# Fitting a minibinder to the helix, strand and tail of a GLPGLI protein

The surface this binder covers on its target, a GLPGLI family protein from Gillisia, includes a short helix and the loop leading into it, an exposed strand, and the C-terminal tail. It offers hydrophobic side chains to pack against, backbone groups to hydrogen-bond with, and scattered charges.

Target sequence: MKTYKYFLLFLIMISFSGYAQNKNIAHKPLIINILIDAEKNVYIEEYKTSNEKVIPSIQKIVNNTPSNKHEGVIYRIFADGSLQHGVIMDVDQLLLEAYQPIKTKTEKYLLDLKENDLDGPDWTKKLNKLDLKASRIN

The starting binder is a helical protein of 90 residues: MSKVERIVEYLAENPEAREYLLEEYGVVVLSPKILRRYLRKIARFILGVLEDPDSDQAIVDFYGGGNPERYARAKERILPVFERIGEALR

All structures and binding effects here are computed, and would need confirming by experiment. Each trial makes one or more swaps in the binder and is compared with the running best, initially the starting design.

## Around the target's helix and its leading loop

Trial 1: what does A12R/R70Y do in the binder's first and fifth helices?

Result: the modelled interface improves. Binder R70 formed a salt bridge with target D90 and a hydrogen bond to Q93, whereas Y70 packs against M89 and Q93. Position 12 has no steady contact before or after. Binder D61 and F62 also gain backbone hydrogen bonds with target Q84 and H85. A ring may suit the methionine surface, but this trial cannot separate the two swaps. Both are carried forward.

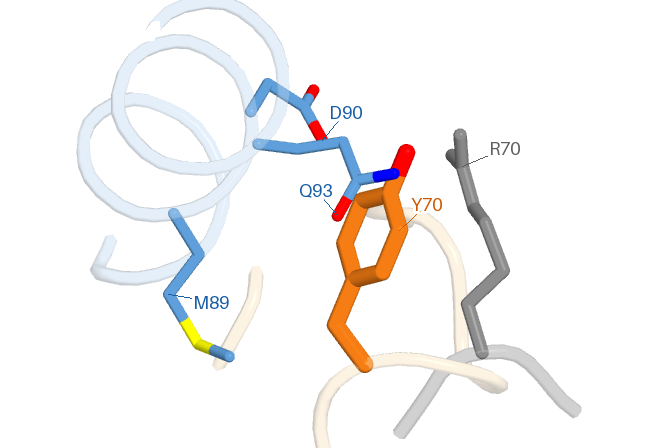
R70Y beside target M89, D90 and Q93, with the old side chain in gray, the new one in orange and target residues in blue. Dashes in these pictures mark polar contacts in a single prediction; only those that persist from model to model count as bonds in the text.

Trial 2: how does F62K fare in the fourth helix?

Result: the calculation disfavors it. Binder F62 packed on target H85 and bonded to its backbone, while K62 holds no steady contact. Neighboring Y63 also loses its backbone bond to target G86 and its packing on M89. A flexible, charged chain is probably a poor substitute for a ring here.

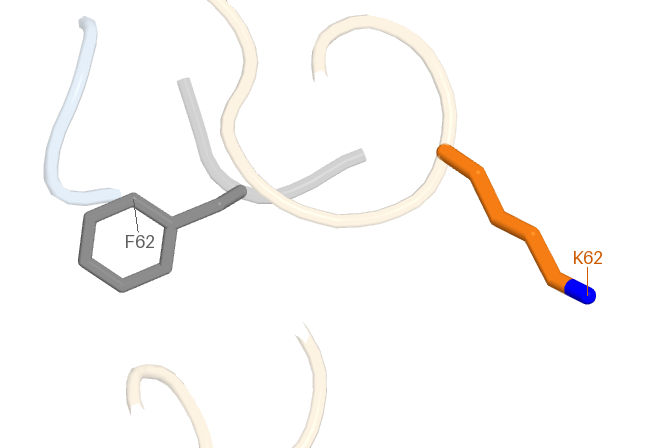
F62K, with the old binder laid onto the new pose and no target residue near enough to draw.

Trial 3: what happens with K41L in the third helix?

Result: it scores below the running best. Binder K41 donated hydrogen bonds to the backbone of target G81 and L83. Leucine's side chain has no donor and finds no steady contact. Binder R37 picks up a bond to G81, apparently without compensating, and the backbone bonds from D61 and F62 disappear.

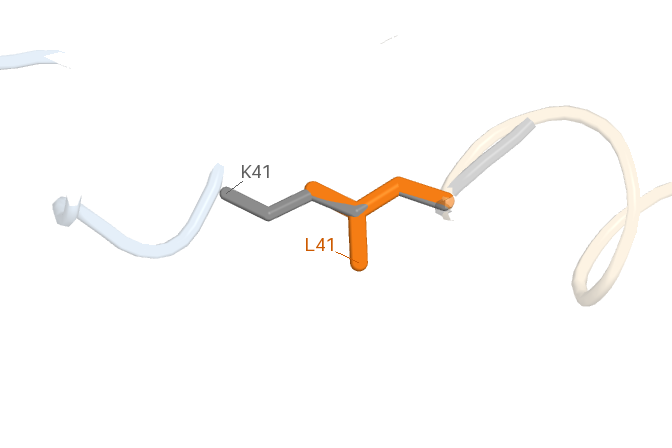
K41L, with the old binder overlaid on the new pose and no target residue close enough to show.

## Along the target's strand and tail

Trial 4: what is the effect of I34K, earlier in the third helix?

Result: the modelled interface deteriorates. Binder I34 packed against target G81, L110 and L111. Lysine trades that for a salt bridge with target D112, and the pose shifts, with V27 replacing V28 as the backbone partner of target K108. The hydrophobic fit seems to matter more than an exposed charge pair.

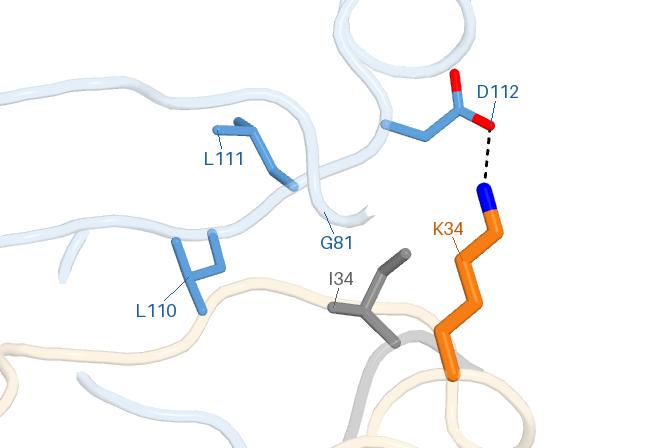
I34K with target G81, L110, L111 and D112.

Trial 5: how does P32F/L35V fare near the start of that helix?

Result: the pair is disfavored by the calculation. Binder position 32 has no steady contact as either residue, and V35 packs on target I137 as L35 did. Binder E19 even gains a salt bridge with target R136. These contacts do not explain the decline, and neither swap can be singled out.

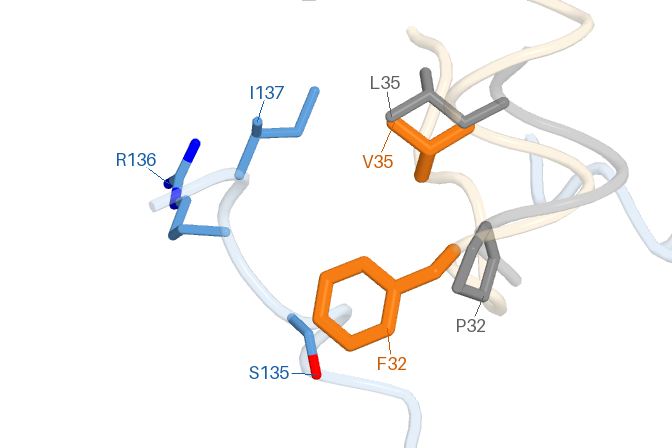
P32F/L35V, shown with target S135, R136 and I137.

## Back at the helix and its leading loop

Trial 6: what follows from Y63F, which removes a hydroxyl in the fourth helix?

Result: the variant scores below the running best. Like tyrosine, binder F63 packs on target H85, G86 and M89 and keeps the backbone bond to G86. Nearby, D61 and F62 lose their backbone bonds to the target. The hydroxyl had no steady bond across the interface, so its role is unclear.

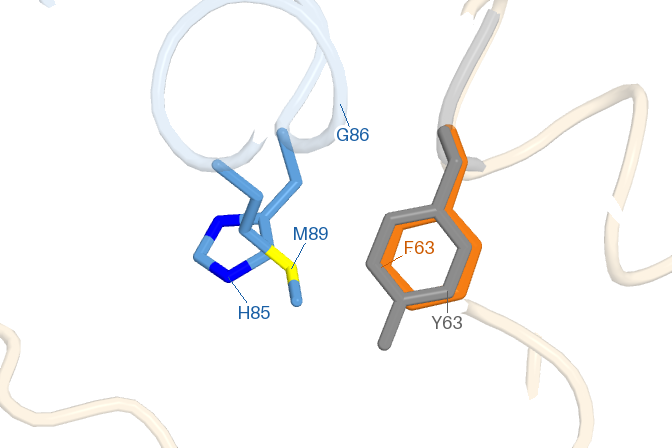
Y63F with target H85, G86 and M89, the old binder laid onto the new pose.

Trial 7: how does K41V, a shorter branched side chain, perform?

Result: the calculation disfavors it. As with leucine, binder position 41 loses its bonds to the backbone of target G81 and L83, and R37 reaches G81 instead. Both hydrophobic replacements suggest that this loop prefers a long hydrogen-bond donor.

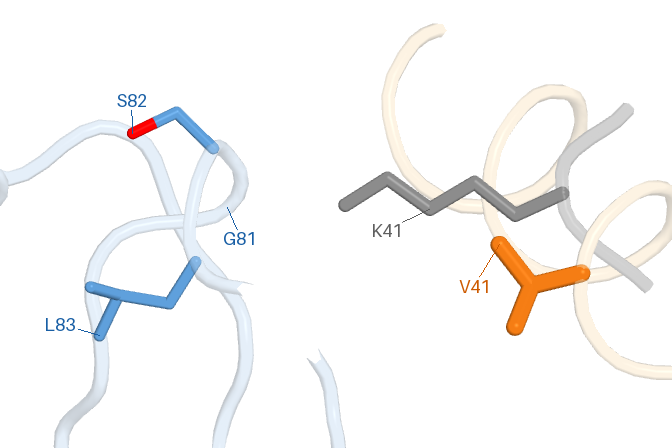
K41V alongside target G81, S82 and L83.

Trial 8: what does Y63Q do with a flexible amide in place of the ring?

Result: the modelled interface deteriorates. Binder Q63 keeps the backbone bond to target G86 but gives up the packing on H85, G86 and M89. Glycine leaves room for a flat ring to lie close to the helix, and glutamine may fill that space less well.

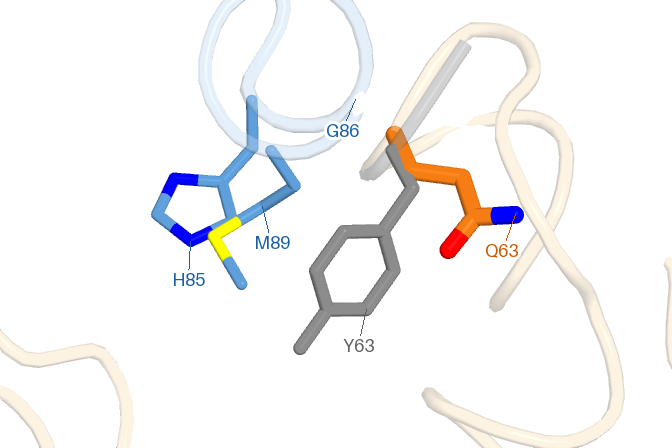
Y63Q with target H85, G86 and M89.

## The binder's loop beside the strand

Trial 9: what comes of V29P, between the second and third helices?

Result: it is favored by the calculation. Binder V29 packed on target L110, while P29 instead makes a backbone hydrogen bond with S135 in the tail. Proline cannot donate such a bond, but its carbonyl can accept one, and its ring may hold the loop in a suitable shape. V29P joins the running best.

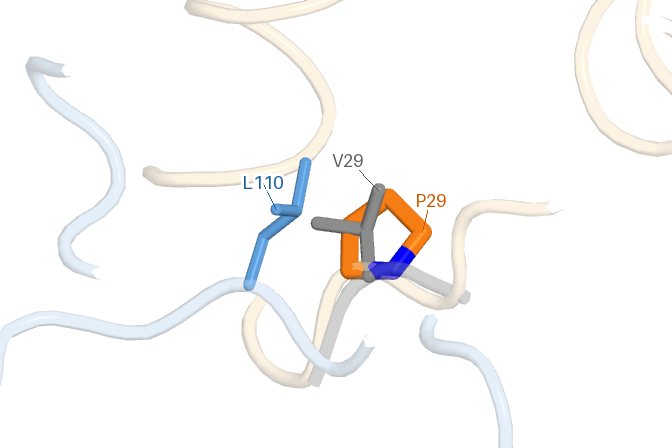
V29P and target L110, with the old binder superimposed on the new pose.

## The face of the target's helix

Trial 10: what happens when Y70R restores the original arginine?

Result: the design scores far below the running best. Binder Y70 only grazed target Q93 in that model, yet R70 has no steady contact and the binder adopts a different pose. With R12 unchanged, this isolates a preference for tyrosine at 70 in this background. Its faint contact does not explain so large an effect.

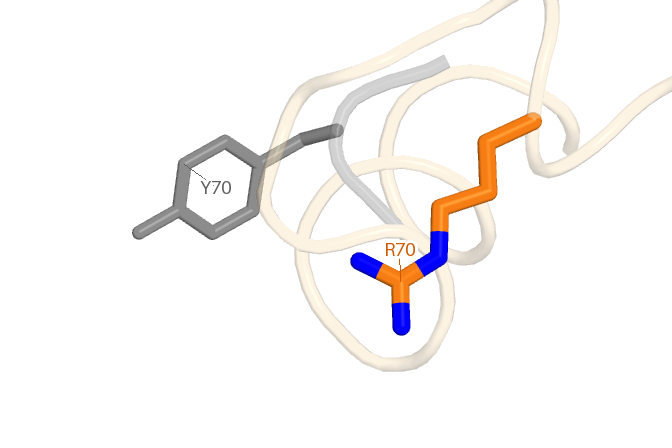
Y70R, with the old binder laid onto the new pose and no target residue within drawing range.

Trial 11: how does Y63H, a smaller polar ring, compare?

Result: it scores about level with the running best, which stays in place. Binder H63 only brushes target G86, M89 and D90, where tyrosine packed on H85, G86 and M89. The backbone bonds from binder D61 and F62 vanish here too, so their loss alone cannot explain the other outcomes at 63. Perhaps a ring with a polar group is what suits this site.

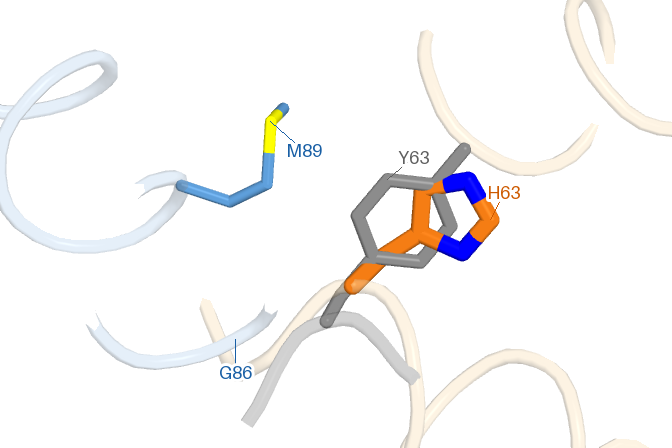
Y63H near target G86 and M89, with the old binder overlaid on the new pose.

Trial 12: what does the branched side chain of Y63I do?

Result: the calculation strongly disfavors it. Binder Y63 lay against target H85, G86 and M89, but the variant cannot be placed on the target with confidence, so its contacts are unknown. Branching close to the backbone may fit this flat site poorly.

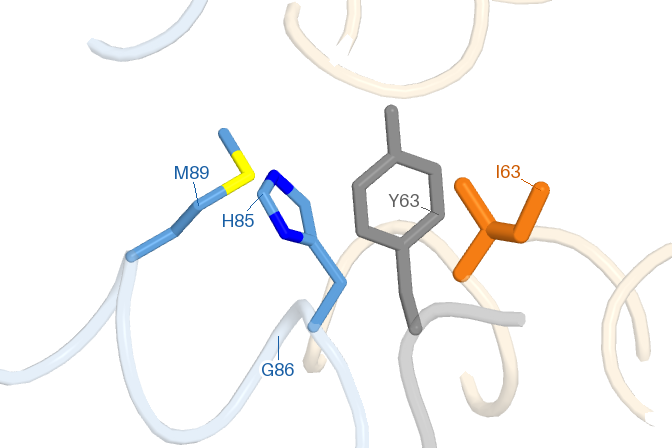
Y63I laid onto the earlier design's pose, with target H85, G86 and M89.

Trial 13: what is the effect of Y25L at the end of the second helix?

Result: the modelled interface improves. Binder Y25 packed on target H85 while its backbone bonded to K108. L25 keeps the packing and makes its backbone bond with H85 instead, and binder V27 stops packing on K108. The smaller side chain may let this corner settle around the histidine. Y25L is carried forward.

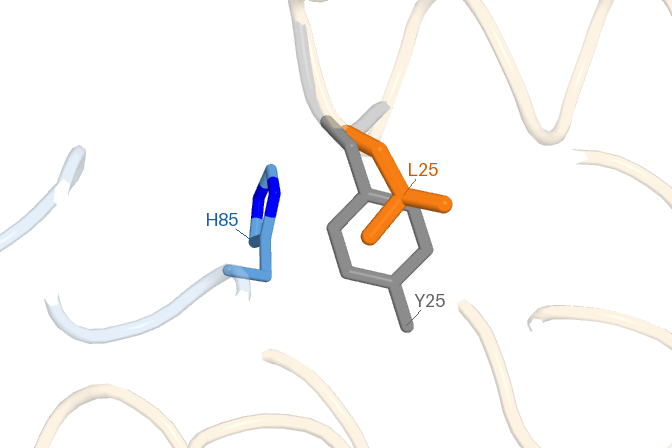
Y25L next to target H85.

Trial 14: how does Y63T, small and hydroxyl-bearing, fare?

Result: it scores below the running best. Binder T63 retains the backbone bond to target G86 but loses the packing on H85, G86 and M89. As with glutamine, polarity without a ring appears insufficient.

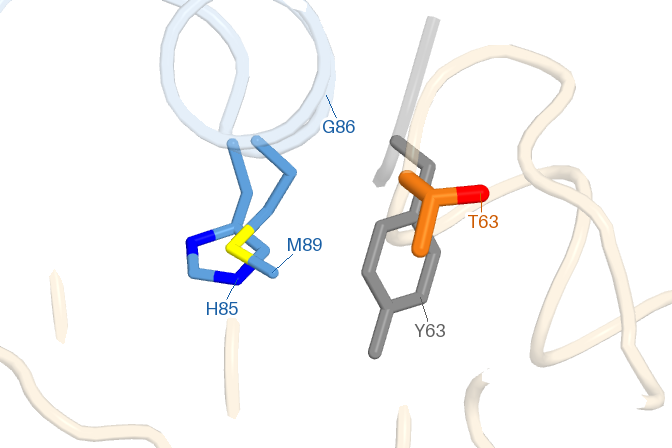
Y63T with target H85, G86 and M89.

## Where strand, tail and helix meet the binder

Trial 15: what does P29L do in the binder's loop?

Result: the modelled interface deteriorates sharply. The backbone bond from binder P29 to target S135 goes, and L29 packs on Y109 and L132 and bonds to the backbone of L110. Binder V28 loses its packing on target A134, L35 its packing on S135, and K33 its salt bridge with D112. The loop seems to realign along the strand at the tail's expense, suggesting that proline's constraint matters more than hydrophobic bulk.

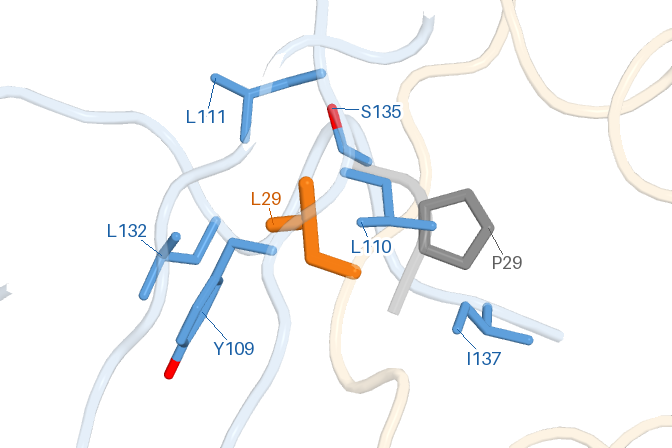
P29L with target Y109, L110, L111, L132, S135 and I137.

Trial 16: what happens with V27A in the same loop?

Result: the calculation disfavors it. Binder A27 still packs on target L110, as valine did, but with less hydrophobic surface to offer. Binder L35 and L39 also lose their packing on target R136 and I137, respectively. Valine's bulk may help seat the loop and the helix that follows it.

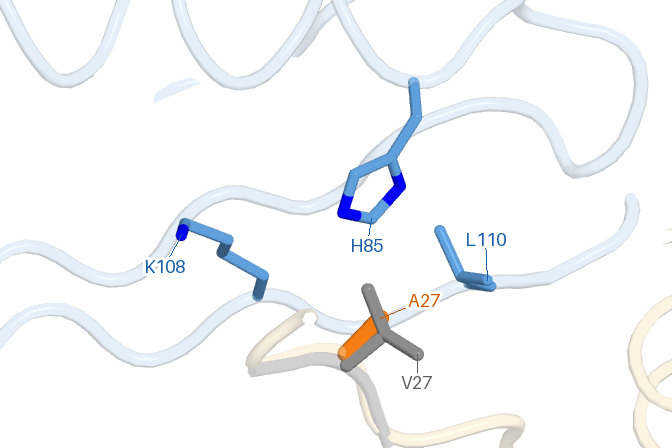
V27A with target H85, K108 and L110.

Trial 17: how does F62L, hydrophobic but without a ring, perform?

Result: it scores far below the running best. Binder L62 still packs on target H85 but loses the backbone bond to it, and Y63 comes away from M89. Lysine here cost those same contacts, so phenylalanine's shape probably helps position this stretch against the target's helix.

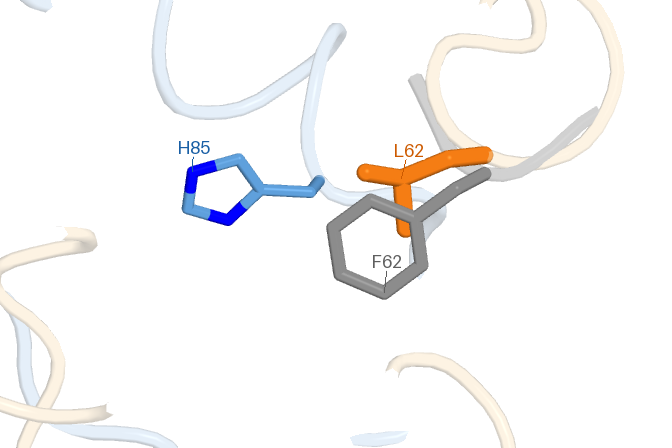
F62L beside target H85.

## The assembled interface

The best design overall carries A12R/Y25L/V29P/R70Y. It scores far above the start, and its interface is predicted with confidence. In this model, binder R12 packs on target I137, while Y70 packs on M89 and hydrogen-bonds to D90. The contribution of A12R was never tested alone.

Final sequence: MSKVERIVEYLRENPEAREYLLEELGVVPLSPKILRRYLRKIARFILGVLEDPDSDQAIVDFYGGGNPEYYARAKERILPVFERIGEALR

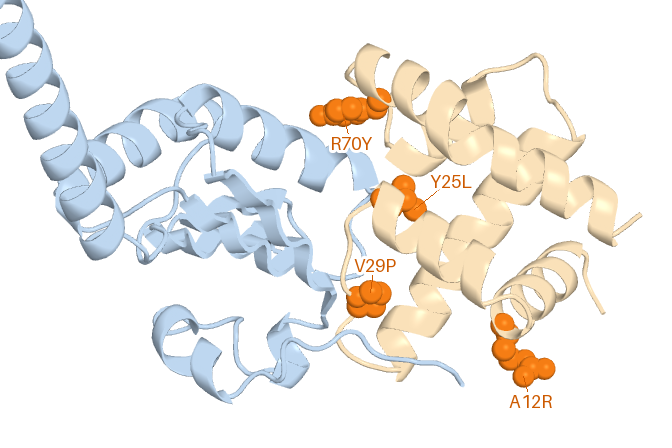
The whole final complex, with the target in pale blue, the binder in pale orange and side chains that differ from the start as orange spheres.

## What this target wants

At the target's helix, around H85, G86 and M89, the predictions favor rings: phenylalanine at binder position 62, tyrosine at 63 (histidine does about as well) and tyrosine at 70. Leucine at 25 is preferred to tyrosine beside H85. The target loop at G81 and L83 suits a long donor, such as binder K41.

Along the target's strand, the predictions favor backbone pairing through binder V28 and L30, with V27 and I34 packing on target L110. Proline is preferred at 29, where it links to the tail. Binder L35 and L39 cover target I137, and E19 and K33 add salt bridges, though their separate value is untested.

The calculations argue against replacing the rings at 62, 63 or 70 with non-aromatic side chains, removing the hydroxyl at 63, making 41 hydrophobic, shrinking 27 or putting leucine at 29. They also disfavor giving up the hydrophobic packing at 34 for a salt bridge.